The target was the RRM domain of human probable RNA-binding protein 19: SRLIVKNLPNGMKEERFRQLFAAFGTLTDCSLKFTKDGKFRKFGFIGFKSEEEAQKAQKHFNKSFIDTSRITVEFCKS

The starting binder was an antibody Fv: VH: EVQLQESGPGLAKPSQTLSLTCSVTGSSVTSSLWNWIRKFPGNKLEYMGYIDDEGDTDYNPSLKSQISITRDTSKNHYYLQLNSVTTEDTATYYCARLQGVGSPKGVWGTGTTVTVSS VL: DIVLTQSPASLPVSLGQRATISCRASKSSSEDVGGVVHWYQQKPGQPPKPLIYLNKYLASGVPARFSGSGSGTDFTLNIHPVEEEDAATYYCQHEYANTFTFGGGTKLEIK

Predicted structure:
């Protein structure tokens, strides 16, 4: 029930990232990934409490736009 | 800062093809989903379809046999074509960038009214 | 394929009172109804104006007397207190996987 979200726009804030995905269920994980020097790597992770929530979110967000960026959403391997 | 403006004939006759233009400023037609929506007399809204950043389209199934959405990237326009119209296609037509996930605001044109009558 | 049922169709309300508009999403052939709802206000001669996005967040410039709630299949727009300028038609719009559907609209009238 954990998703990787790629090609996020520069300037994405964790609170905004959380708000977007929380519309689809209860989050157990929400993190954006940066280099050790603080540069945004333009991807992050979302965990949902249930597999059904994760499936709906993945279907909704994959290949959709945040700002002018078309993002991708994939399931993480467990 | 993004603005959309529809233009079209105002009046059409049954069985004709209706052609509308959306002029886009402040953003590229290759950067988002670009939509057509219409509002019927009686204030019902109907989603018609979109053209995406790659030029691919998706249409409301009820309109699939009549509708075509295209674009001209050099003019930064996109278009609606609706074949074989009837009086039931009388509506105000809007072009819009509807928000996909993550944008808090839709941007709509002002609308152009098309009356279909003999 | 998504049916979005908005009620009531007409809503007379007194100034200062609460207006409540509901929006329900269902599929005619599928059990899986996901997605989110956005709310719009439209006054005569104007395009629809965003009010609420992602079920519950206020769009920019929208006063706090507007609120949204709900998830899954049932969604609500609430206006309290109702003011004169709120006379308008309100629409819910469902979005799931780049599929967009509008509700039938609710005409709010100040009585």

The target site spanned a helical surface, including Leu20, Phe24, Lys56, Lys59, His60 and Phe61, and a strand-and-loop segment from Lys63 to Arg70. Numbering is sequential along each chain and follows no antibody scheme. All structures and binding effects came from computation, and none was measured.

## Variant 1

Heavy-chain Val101Thr ranked better than the start and was carried forward. In CDR-H3, valine had rested against target His60 and Phe61. Threonine kept both contacts and added a hydrogen bond to His60. Its similar branched shape probably let it supply a polar partner without disturbing the fit.

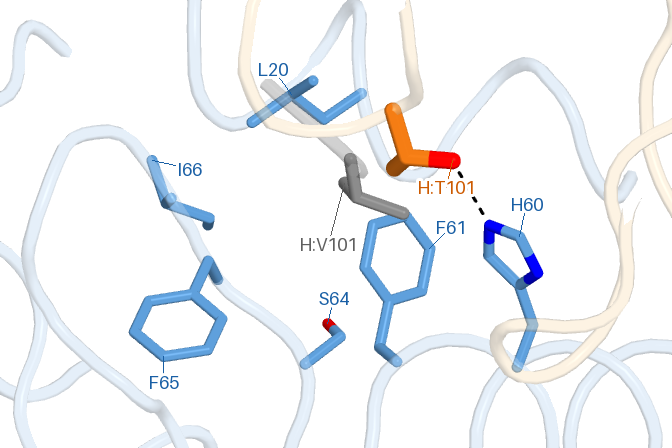
Heavy-chain Val101Thr near target His60 and Phe61, with the old side chain gray, the new one orange and target residues blue. In every panel, a dashed line is a polar contact in that particular model; the text goes by what most predictions agree on, which may be fewer bonds.

## Variant 2

With heavy-chain Ser32Leu + light-chain Tyr57Leu, predicted binding was much stronger, and both mutations were kept. The CDR-H1 serine had only grazed target Phe65, whereas leucine lay against Phe65 and Thr68, although heavy-chain Ser31 lost its Thr68 contact. In CDR-L2, leucine touched target Gln19 as tyrosine had. Better nonpolar coverage of Phe65 was a plausible cause, but neither mutation was tested alone.

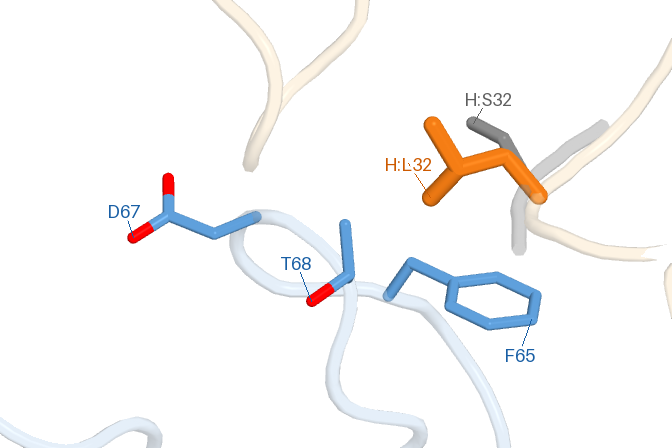
Heavy-chain Ser32Leu beside target Phe65, Asp67 and Thr68.

## Variant 3

Heavy-chain Thr101Ser + light-chain Gly35Trp ranked far worse than the best design so far and was dropped. Serine preserved threonine's contacts with target His60 and Phe61. The CDR-L1 glycine had brushed target Phe24, but tryptophan found no stable partner, and other light-chain contacts with target Gln19, Phe24 and Lys56 disappeared. Its bulk may have displaced the loop, though the serine could also have contributed.

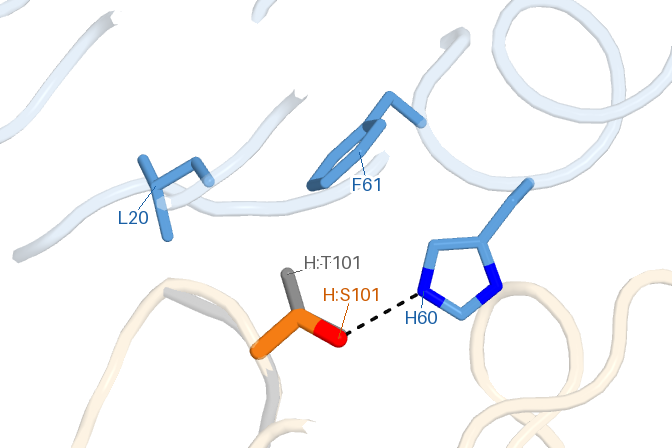
Heavy-chain Thr101Ser with target Leu20, His60 and Phe61.

## Variant 4

Computed binding went down sharply with light-chain Glu95Tyr + Ala97His, and the pair was discarded. These CDR-L3 positions still touched target His60 and Lys59, respectively. However, the backbone hydrogen bond from position 97 to His60 vanished, and light-chain Tyr96 lost contact with Lys59. The larger side chains may have crowded the loop.

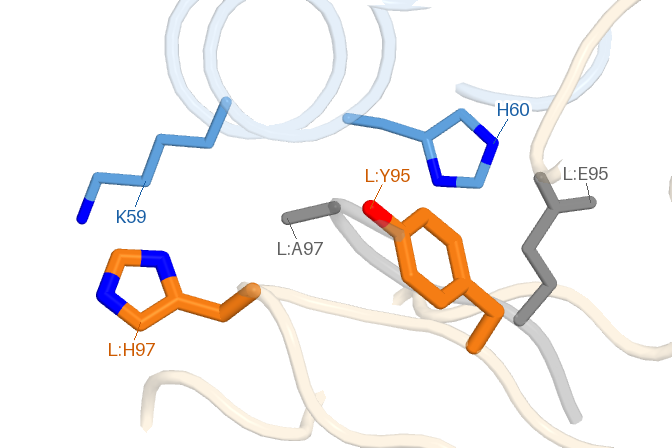
Light-chain Glu95Tyr + Ala97His near target Lys59 and His60.

## Variant 5

Light-chain Thr99Ser left predicted binding about the same and was not kept. Neither residue made lasting target contact from this CDR-L3 position, so the lost methyl group probably mattered little.

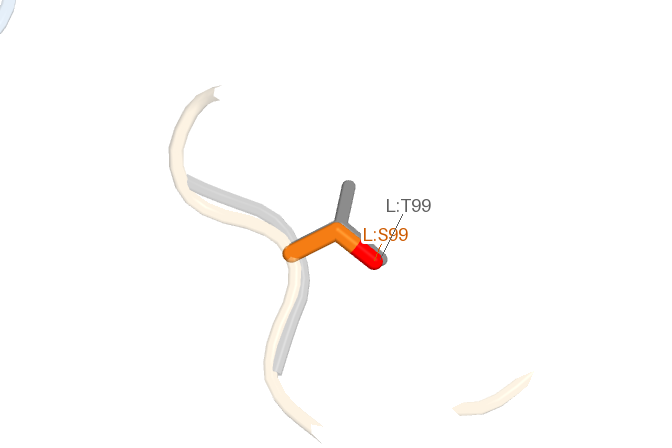
Light-chain Thr99Ser, with no target residue close enough to draw.

## Variant 6

Light-chain Ala97Gln made the design far less likely to bind, by the model, so alanine stayed. Glutamine still met target Lys59 but, like histidine, lost the backbone hydrogen bond to His60. Light-chain Tyr96 also left target Phe24 and Lys59, and light-chain Val33 lost its backbone bond to target Lys56. A small residue seemed necessary to seat this loop.

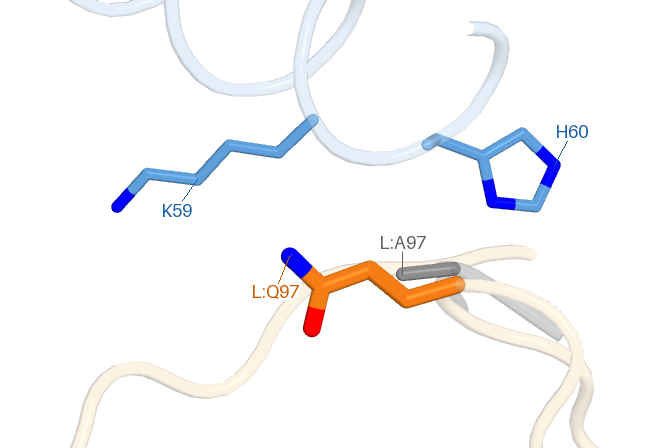
Light-chain Ala97Gln beside target Lys59 and His60.

## Variant 7

The ranking was essentially unchanged by light-chain Asp32Ser, which was set aside. The CDR-L1 aspartate had sat near the similarly negative target Glu52. Serine removed that pairing and hydrogen-bonded to target Lys56. The contacts did not explain why this brought no gain.

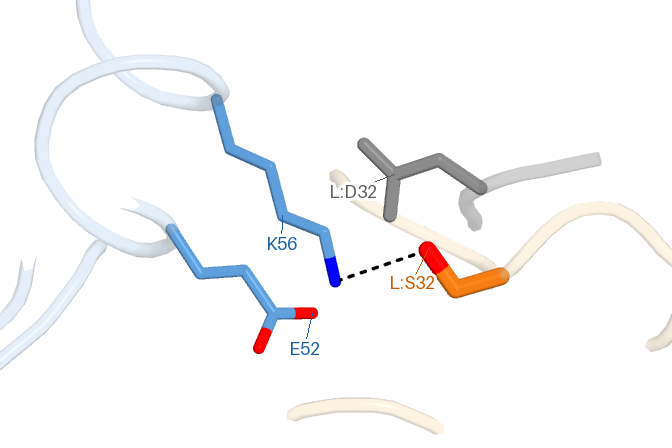
Light-chain Asp32Ser with target Glu52 and Lys56.

## Variant 8

Heavy-chain Leu32Met + light-chain Val36Ile was computed to be unfavorable and was dropped. Methionine kept target Thr68 but traded Phe65 for Asp67. In CDR-L1, isoleucine added target Ala23 and His60 to valine's Phe24 contact. Heavy-chain Gly102 meanwhile lost its backbone bond to target Arg16. The losses may have outweighed the added packing, but the two mutations' effects could not be separated.

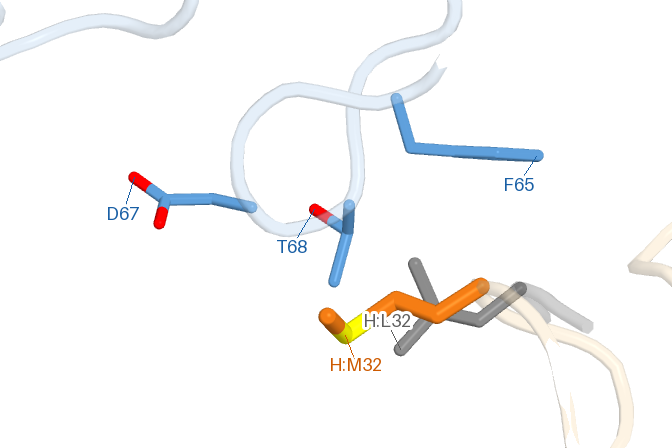
Heavy-chain Leu32Met near target Phe65, Asp67 and Thr68.

## Variant 9

Predicted binding was much weaker with light-chain Glu95Phe, so glutamate remained. Packing against target His60 gave way to a backbone hydrogen bond, and light-chain Val36 reached target Ala23. However, backbone bonds to target Lys56 and Asp67 were lost, along with the contact between light-chain Tyr96 and target Phe24. The ring may have shifted how both chains sat.

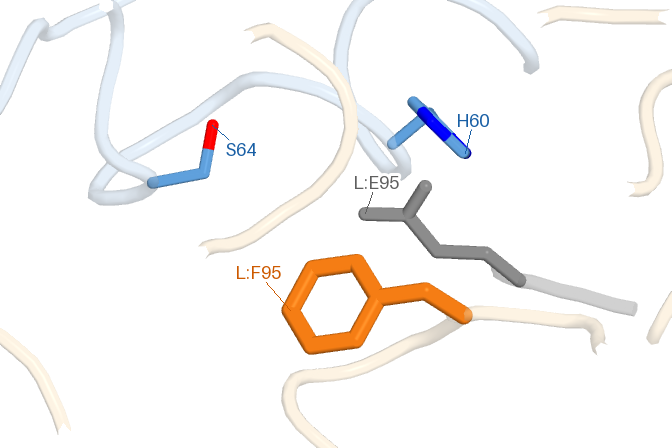
Light-chain Glu95Phe beside target His60 and Ser64.

## Variant 10

Light-chain Tyr96Lys ranked far worse and was rejected. Tyrosine had spanned target Phe24, Lys59 and His60, while lysine held no steady contact. Backbone bonds to target Lys56 and Asp67 also disappeared. A flexible, positive side chain was probably a poor replacement for a broad ring beside the target's own lysines.

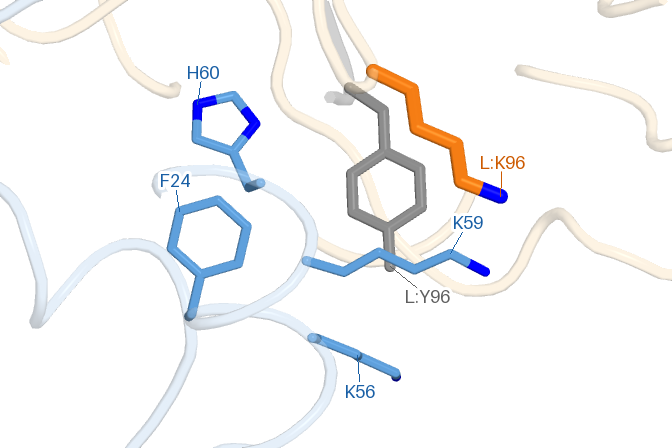
Light-chain Tyr96Lys with target Phe24, Lys56, Lys59 and His60.

## Variant 11

Computed binding held about level with heavy-chain Leu32Val, and leucine was retained. Valine reached the same target residues, Phe65 and Thr68, suggesting that either branched hydrophobic side chain could cover this patch.

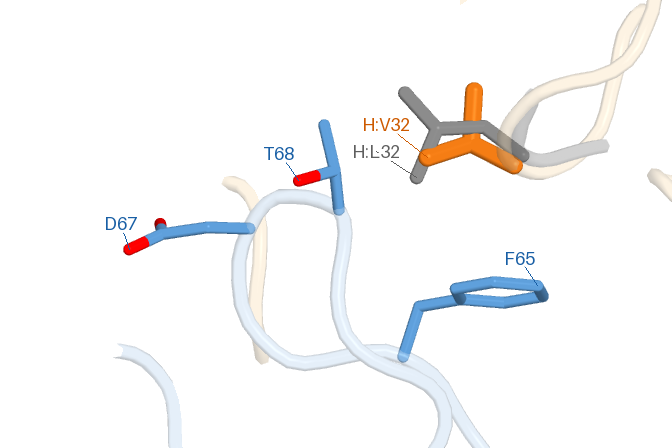
Heavy-chain Leu32Val near target Phe65, Asp67 and Thr68.

## Variant 12

Heavy-chain Asp53Phe weakened predicted binding and was not kept. The CDR-H2 aspartate had touched target Phe65 and formed a salt bridge with Arg70. Phenylalanine lay against both, but that bridge was gone, as was the one from heavy-chain Asp52. Ring packing apparently could not replace the charge pairing.

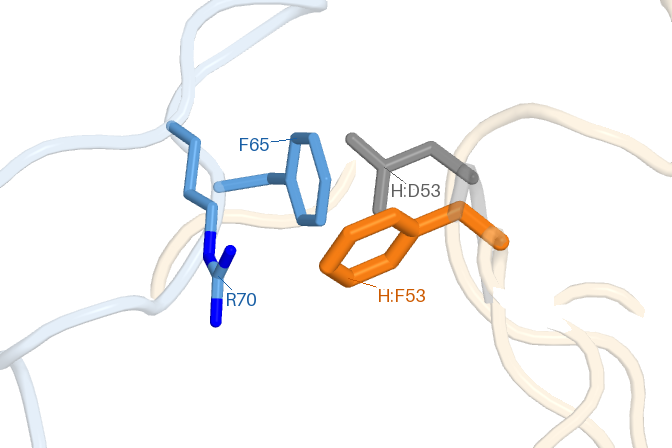
Heavy-chain Asp53Phe beside target Phe65 and Arg70.

## Variant 13

Heavy-chain Gly102Leu was computed to be highly unfavorable, so glycine stayed. Its CDR-H3 backbone had hydrogen-bonded to target Arg16 and to the backbone of Asp67. Leucine exchanged both bonds for nonpolar contact with target Leu20, Phe65 and Ile66. Glycine probably allowed a close approach or backbone shape that leucine could not.

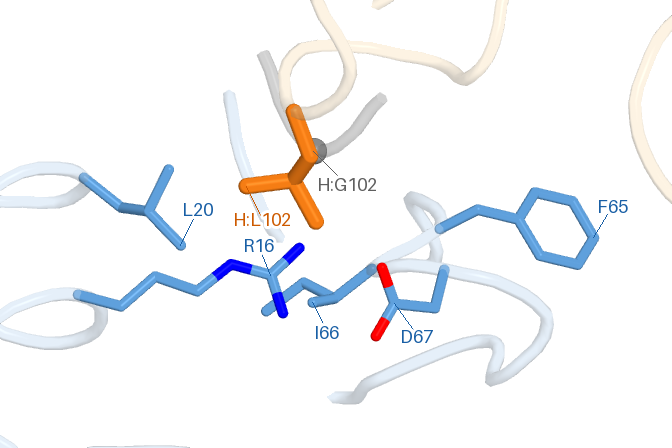
Heavy-chain Gly102Leu among target Arg16, Leu20, Phe65, Ile66 and Asp67.

## Variant 14

Computed binding went up with light-chain Ala59Gln, which joined the best design so far. Neither residue at this CDR-L2 position touched the target steadily. Elsewhere, light-chain Asn98 gained a hydrogen bond to the backbone of target Lys63. The benefit may have been indirect, though the contacts did not show how it arose.

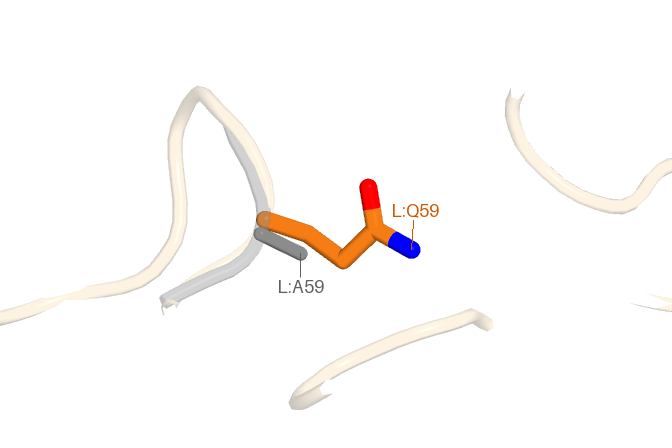
Light-chain Ala59Gln, with no target residue near enough to show.

## Variant 15

Heavy-chain Pro104Tyr + light-chain Leu54Phe ranked worse and was discarded. In CDR-H3, tyrosine touched target Asp67 as proline had. In CDR-L2, phenylalanine added target Phe61 to leucine's Leu20 and Ala23 contacts. Heavy-chain Ser103 gained a hydrogen bond to target Arg16, but heavy-chain Thr101 and Gly102 lost theirs to target His60 and Arg16, and heavy-chain Leu33 left target Phe65. Either ring might have unsettled CDR-H3.

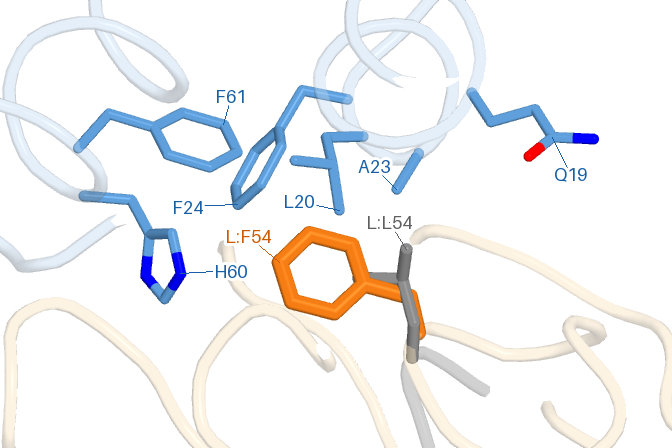
Light-chain Leu54Phe near target Leu20, Ala23 and Phe61.

## Variant 16

With light-chain Asp32Glu, the design was about as likely to bind, by the model, and aspartate stayed. Glutamate kept the contact with target Lys56 and also reached Glu52, bringing like charges together. Taken with the serine result, this suggested a tolerant position.

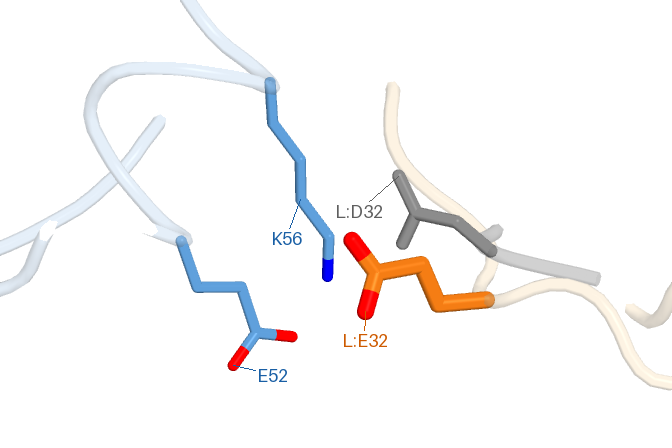
Light-chain Asp32Glu beside target Glu52 and Lys56.

## Variant 17

Heavy-chain Ser103Asp + light-chain Glu95Lys gave much weaker predicted binding and was dropped. The CDR-H3 serine had lightly touched target Phe65 and Asp67, whereas aspartate made no lasting contact. Lysine still met target His60, but light-chain Ala97 lost its backbone bond there, and heavy-chain Gly102 and Pro104 lost their hold on target Asp67. Repulsion near the target's Asp67 or its lysines was plausible, but neither mutation was isolated.

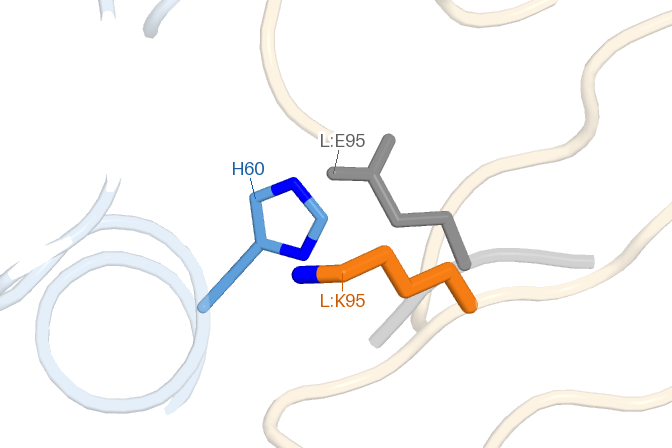
Light-chain Glu95Lys with target His60.

## The resulting design

Variant 14 was the best overall and ranked far better than the start, with a confidently predicted interface. It carried heavy-chain Ser32Leu + Val101Thr and light-chain Tyr57Leu + Ala59Gln.

Its sequence was: VH: EVQLQESGPGLAKPSQTLSLTCSVTGSSVTSLLWNWIRKFPGNKLEYMGYIDDEGDTDYNPSLKSQISITRDTSKNHYYLQLNSVTTEDTATYYCARLQGTGSPKGVWGTGTTVTVSS VL: DIVLTQSPASLPVSLGQRATISCRASKSSSEDVGGVVHWYQQKPGQPPKPLIYLNKLLQSGVPARFSGSGSGTDFTLNIHPVEEEDAATYYCQHEYANTFTFGGGTKLEIK

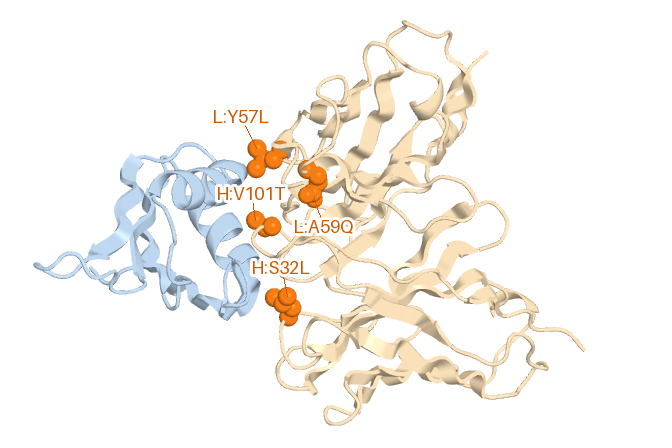
The final complex, with the target pale blue, the binder pale orange and side chains that differ from the start as orange spheres.

On the target's helical surface, the predictions favored aromatic light-chain Tyr96 across target Phe24, Lys59 and His60, flanked by light-chain Glu95 and a small Ala97. They preferred threonine at heavy-chain 101, combining packing with a hydrogen bond to target His60, and glycine at heavy-chain 102 for backbone bonds to target Arg16 and Asp67.

Along the strands, they favored leucine or valine at heavy-chain 32 against target Phe65 and Thr68, and acidic heavy-chain Asp52 and Asp53 beside target Arg70. Glutamine was preferred at light-chain 59 without direct contact, while light-chain 32 and 99 tolerated the replacements tried.

The predictions argued against bulky replacements at light-chain 95 and 97 or heavy-chain 102, lysine at light-chain 96, and extra hydrophobic contact gained at the cost of established hydrogen bonds or salt bridges.